# Designing a minibinder for an anti-sigma factor antagonist

A phenylalanine, its aromatic ring projecting from a β-strand near the start of the chain, is the most distinctive residue of our site. The target is an anti-sigma factor antagonist, and the binder is a 63-residue miniprotein.

Target sequence: MKTEFEITDNILIAKLSGEIDHHEAADIRSDIDGTYAAFKKKHIIMDFSGVSFVDSSGIGVIMGRYKKTAENGGITAICGCSEYLRSILYMAGIFTIVKEAKNKEDAVKLVKRLEAAESGEIFQEEKEAE

Starting binder: PPRREVPIYVESSDPAELRVAAELLARNPGIRVEVRAPDNSPEFREFIERLRREYGVNIEAFQ

Every structure and every verdict on binding here is computed, not measured. All replacements are in the binder, and each mutant is built on the best design so far. The starting design has no reliably predicted placement on the target.

## Pro1 to Lys, Tyr9 to His, Glu11 to Leu

These replacements versus the starting design: a predicted tie. Position 1 lies in the binder's opening loop, and positions 9 and 11 in its first strand. Neither design docks reliably, so there are no contacts to compare.

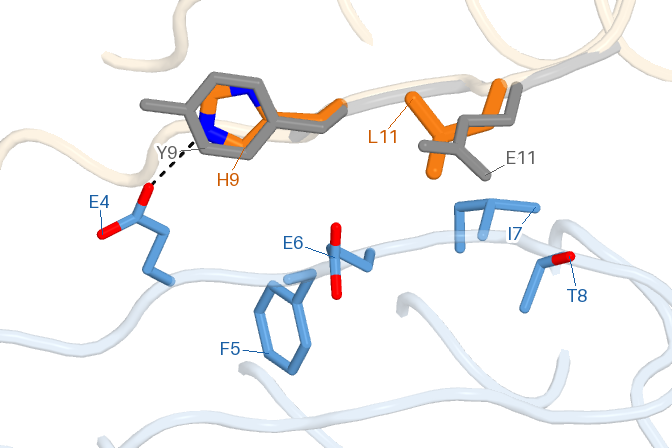
Tyr9 to His and Glu11 to Leu near target residues Glu4 to Thr8, with old side chains gray, new ones orange and the target blue. Only one of the repeated predictions is pictured each time, with dashes for its possible hydrogen bonds; the text goes by what most predictions agree on, which may be fewer bonds.

## Val6 to Thr, Tyr9 to Met, Val20 to Phe

Owing to these replacements, two in the strand and one in the first helix, the modelled complex weakens. Its placement remains uncertain, and we cannot single out a cause.

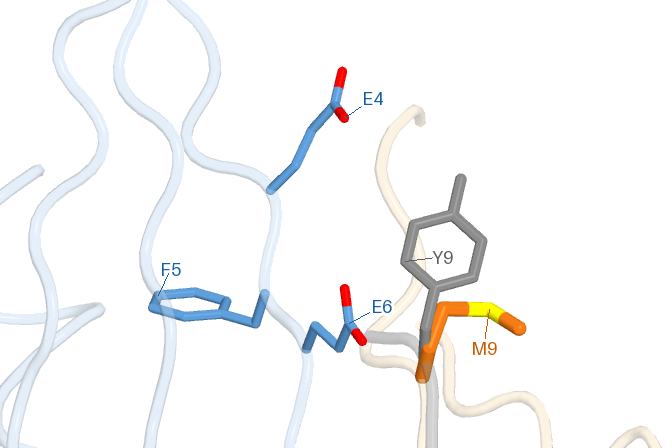
Tyr9 to Met, with target Glu4, Phe5 and Glu6.

## Arg4 to Met, Tyr9 to Phe

Judged against the best design so far, this pair diminishes predicted binding. The loop loses a positive charge and the strand a hydroxyl, but no dependable structure shows which matters.

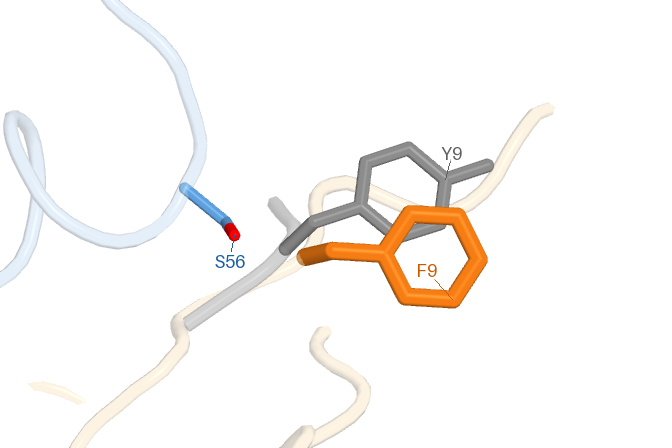
Tyr9 to Phe near target Ser56, with the old binder overlaid on the new pose.

## Pro1 to Ser

Our model suggests that Pro1 to Ser leaves recognition of the target about the same. The binder still finds no definite place to sit.

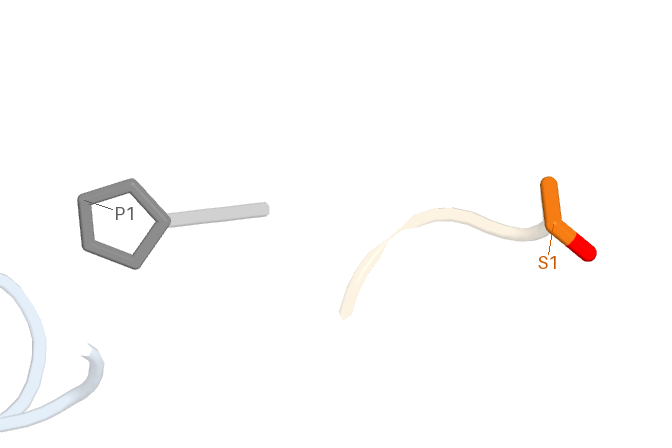
Pro1 to Ser, old binder overlaid on the new pose, with no target residue near enough to draw.

## Ile8 to Ala, Val10 to Lys

With these replacements, the mutant is likely a poorer binder than the best design so far. Both remove β-branched, hydrophobic side chains that generally suit strands, although the uncertain docking leaves that explanation untested.

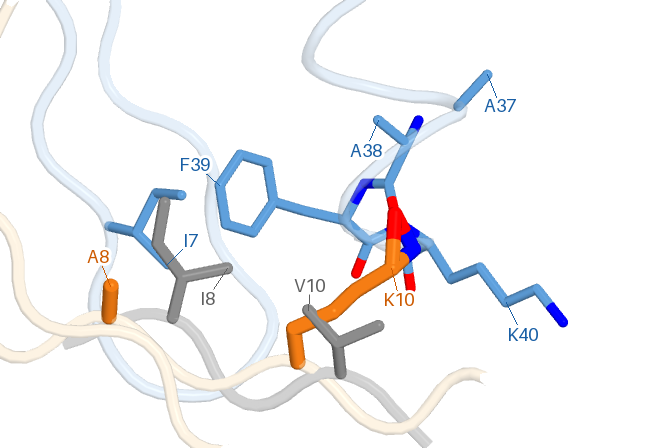
Ile8 to Ala and Val10 to Lys near target Ile7, Ala38 and Phe39, old binder overlaid on the new pose.

## Tyr9 to Phe, Val10 to Gly, Leu24 to Gln

This trio versus the best design so far: predicted advantage to the existing design. Glycine may loosen the strand, and glutamine makes the first helix more polar, but there are no trustworthy contacts to consult.

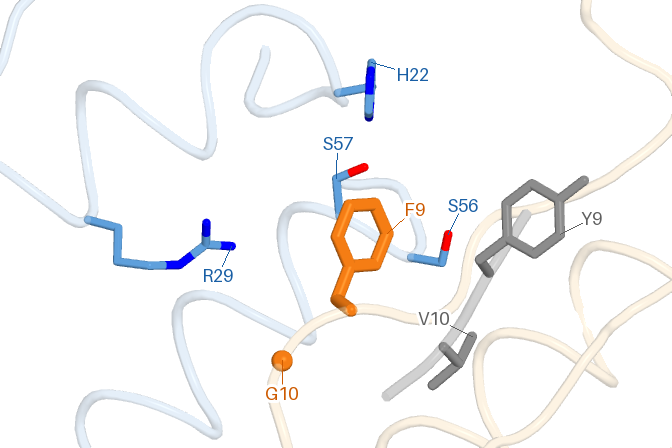
Tyr9 to Phe and Val10 to Gly near target His22, Arg29, Ser56 and Ser57, old binder overlaid on the new pose.

## Pro1 to Val, Val6 to Pro, Ala21 to Leu

These replacements in the loop, strand and first helix weaken the computed complex. Proline often disrupts strands, but the placement is again unresolved and the effects cannot be separated.

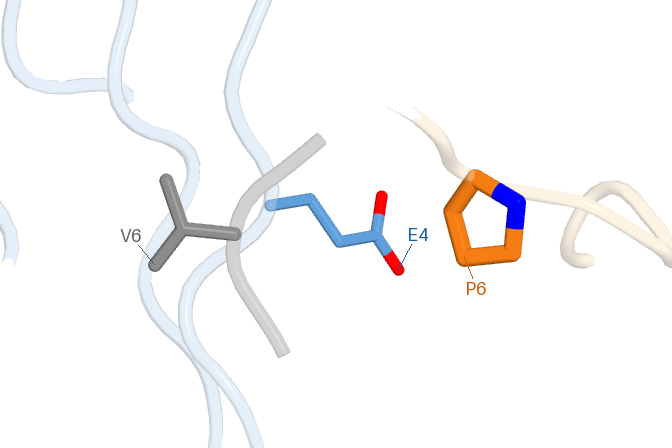
Val6 to Pro near target Glu4, old binder overlaid on the new pose.

## Val6 to Leu

Relative to the best design so far, Val6 to Leu lowers predicted binding. Leucine favors strands less than valine does, a possible reason that no reliable structure confirms. We still hold the starting design.

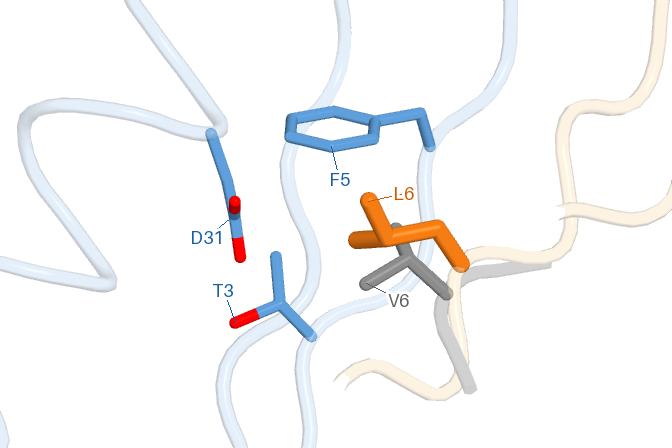
Val6 to Leu, with target Thr3, Phe5 and Asp31.

## Pro7 to Ser

Our model suggests that Pro7 to Ser greatly enhances recognition. The binder now docks convincingly, with Ser7 making backbone hydrogen bonds to target Thr3 and Phe5, so that binder and target strands pair.

Proline has no backbone NH to donate. Restoring that group probably permits the pairing, which would make the backbone more important here than the serine hydroxyl. We carry Ser7 forward.

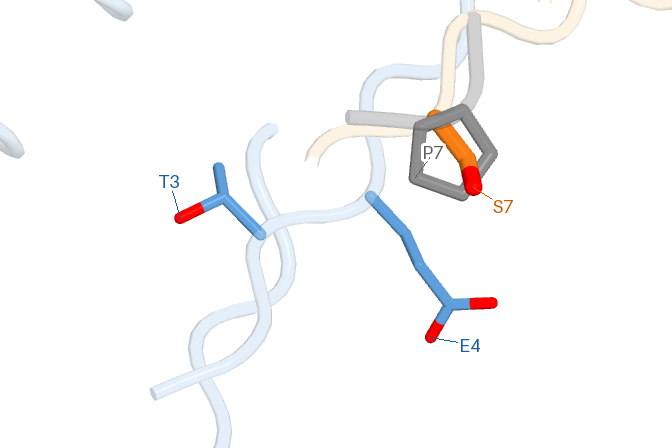
Pro7 to Ser, with target Thr3 and Glu4.

## Val6 to Ile

With Val6 to Ile, the mutant is likely on par with the best design so far. Valine rests against target Phe5; the larger isoleucine keeps that contact and reaches target Asp31, with no clear benefit. Val6 stays.

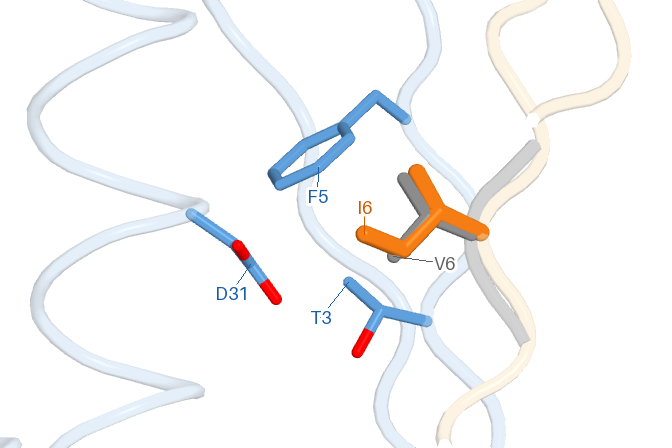
Val6 to Ile, with target Thr3, Phe5 and Asp31.

## Pro1 to Ser, on the Ser7 design

Pro1 to Ser versus the best design so far: predicted advantage to the mutant. Neither residue touches the target consistently, so contacts do not explain the gain. The same replacement was neutral earlier, a reminder that effects depend on background. We keep Ser1.

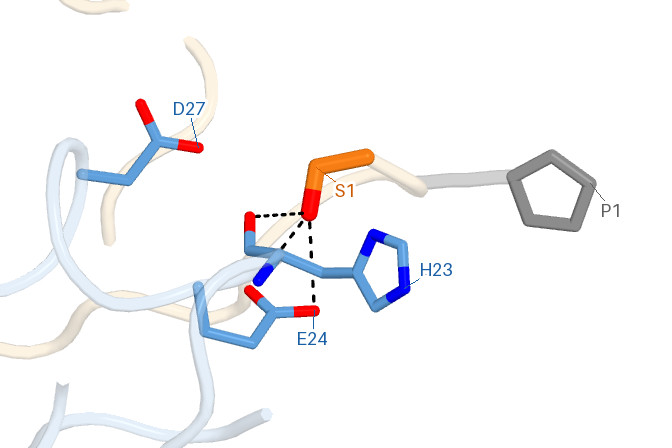
Pro1 to Ser near target His23, Glu24 and Asp27, old binder overlaid on the new pose.

## Glu5 to Asp, Ser7 to Lys, Tyr9 to Phe

Owing to these strand replacements, the predicted complex weakens. Lys7 and Phe9 preserve their backbone hydrogen bonds. Asp5 still lies against target Lys2 and bonds to target Thr3, but loses the backbone bond Glu5 makes to target Met1. The pairing may fray at this end, although no replacement is tested alone.

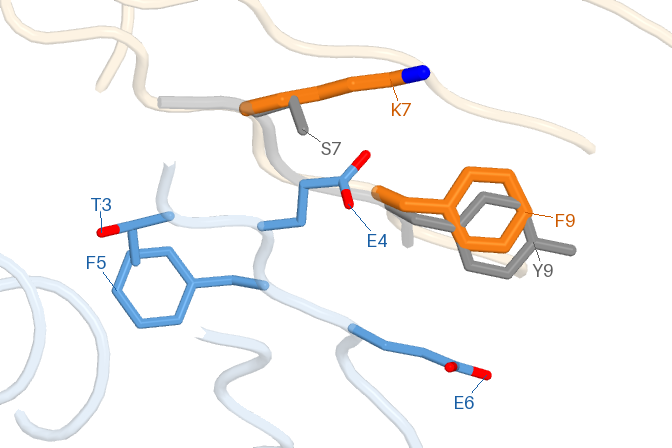
Ser7 to Lys and Tyr9 to Phe along target residues Thr3 to Glu6.

## Ser1 to Phe

Judged against the best design so far, Ser1 to Phe reduces expected binding. Like serine, the aromatic residue makes no lasting contact with the target, leaving the loss unexplained.

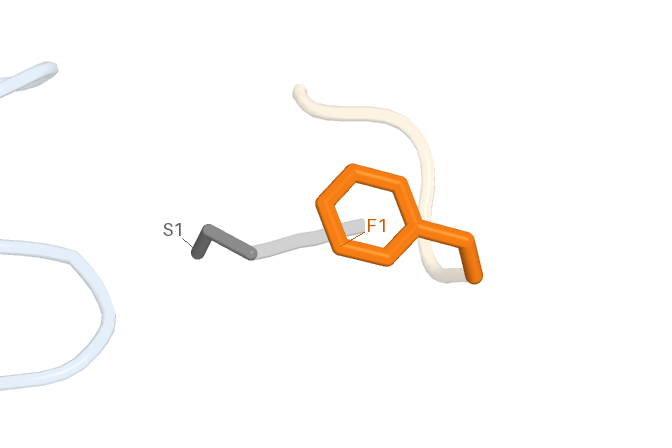
Ser1 to Phe, old binder overlaid on the new pose, with no target residue near enough to draw.

## Glu5 to Met, Glu11 to Arg, Val20 to Leu

Our model suggests that these replacements severely hinder recognition. Met5 retains the glutamate's contacts. Where Glu11 only grazes target Ile7, Arg11 forms a backbone bond to it and a salt bridge with target Glu6, but also approaches the like-charged target Lys104.

Leu20 keeps valine's contact with target Phe39 but loses target Ala38. Meanwhile, binder Ile8 and Val10 both leave Phe39, and Val10 also leaves target Ile7. Lost hydrophobic packing, perhaps with charge repulsion, plausibly outweighs the new bonds.

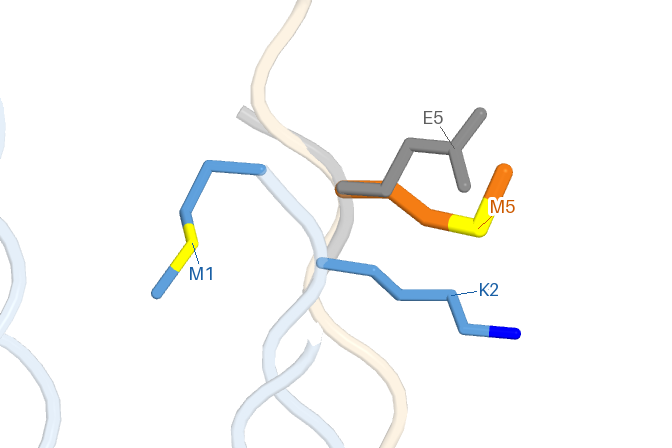
Glu5 to Met, with target Met1 and Lys2.

## Glu11 to Pro

Glu11 to Pro likely makes a poorer binder than the best design so far. Proline merely brushes target Glu6 and Ile7, while neighboring binder Val10 loses its packing against target Ile7 and Phe39. The rigid ring may distort this end of the strand.

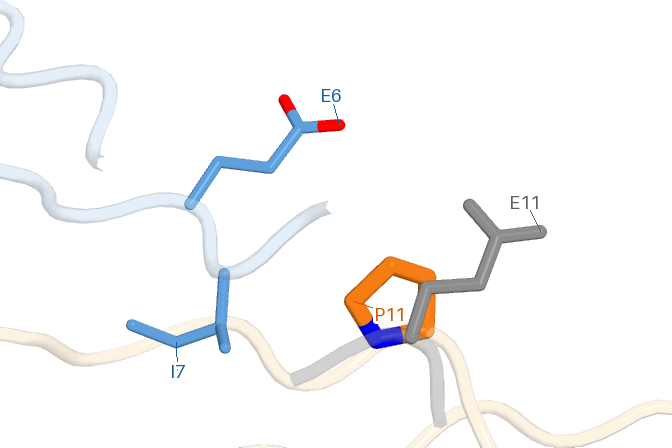
Glu11 to Pro, with target Glu6 and Ile7.

## Val6 to Ile, Tyr9 to Leu

This pair versus the best design so far: the prediction favors the mutant. Ile6 again adds target Asp31 to its contact with target Phe5. Leu9 keeps tyrosine's backbone bonds to target Phe5 and Ile7 and adds packing against target Glu6, which binder Glu11 now also contacts.

Ile6 alone was neutral in an earlier background, so leucine, or the combination, may improve the fit between strands. Both are carried forward.

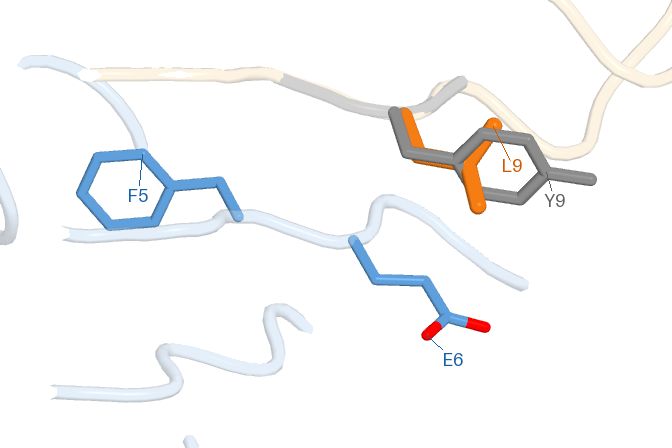
Tyr9 to Leu, with target Phe5 and Glu6.

## Glu11 to Ile

With Glu11 to Ile, the modelled complex holds about as before. Both residues lie against target Glu6 and bond to the backbone of target Ile7. Isoleucine removes a close pairing of negative charges and adds contact with target Thr8, yet this brings no clear gain. Glu11 stays.

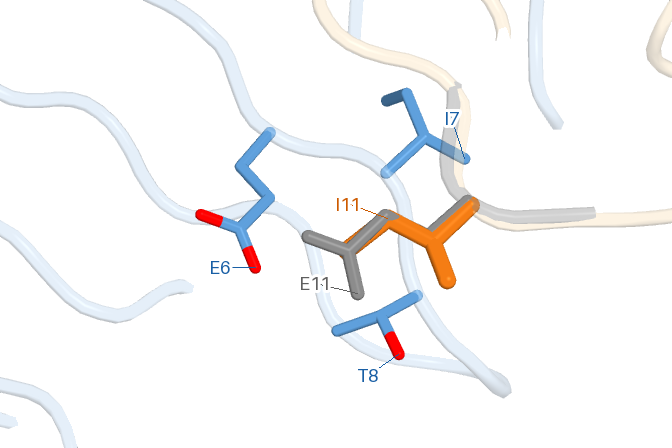
Glu11 to Ile, with target Glu6, Ile7 and Thr8.

## Glu11 to Ile, Leu24 to Ile, Phe47 to Thr

Judged against the best design so far, this trio improves predicted binding. Ile11 behaves as before. In the first helix, Ile24 keeps leucine's contact with target Phe39 but loses target Ala38, and binder Glu17 and Ala21 stop packing against Phe39. Position 47, in the second helix, has no steady target contact either way.

Since Ile11 alone ties, the gain presumably needs at least one of the other replacements, but the contacts do not say why. We keep all three.

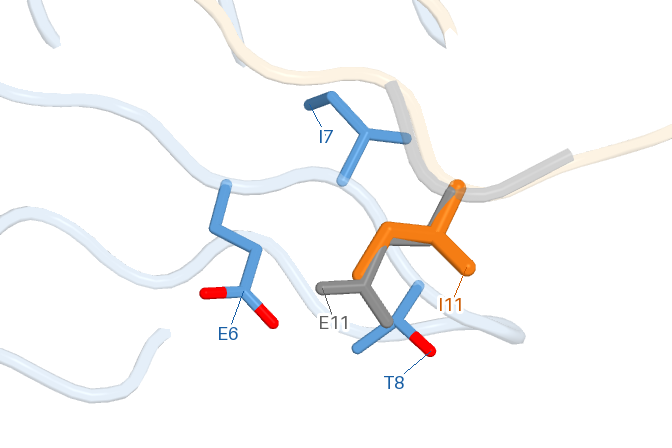
Glu11 to Ile, with target Glu6, Ile7 and Thr8.

## What this target asks of a binder

The last mutant is the best overall, predicted to bind far better than the start.

Final binder: SPRREISILVISSDPAELRVAAEILARNPGIRVEVRAPDNSPEFRETIERLRREYGVNIEAFQ

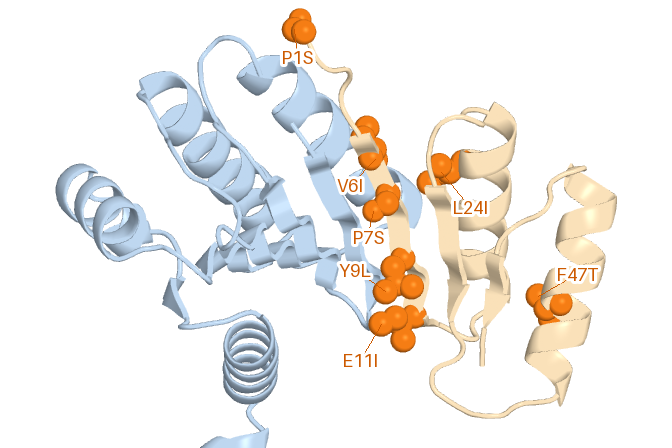
The final complex, target pale blue and binder pale orange, with side chains that differ from the start as orange spheres.

The predictions favor, above all, a strand that pairs with the target's first strand. Binder positions 5, 7, 9 and 11 make backbone hydrogen bonds along target Met1, Thr3, Phe5 and Ile7. Position 7 appears to need a free NH, which serine supplies. The best design has glutamate at 5 and aliphatic side chains at 9 and 11, the latter two lying against target Glu6.

The modelled hydrophobic contacts come from β-branched residues. Binder Ile6 and Ile8 cover target Phe5, while Ile8, Val10, Val20 and Ile24 gather around target Phe39. At the margins, binder Arg4 forms salt bridges with target Asp27 and Asp31, and binder Glu17 with target Lys41, though neither is tested alone.

The predictions argue against proline at binder positions 7 and 11, against phenylalanine in place of Ser1, and against changes that pull Ile8 or Val10 away from target Phe39, even when a new salt bridge comes with them.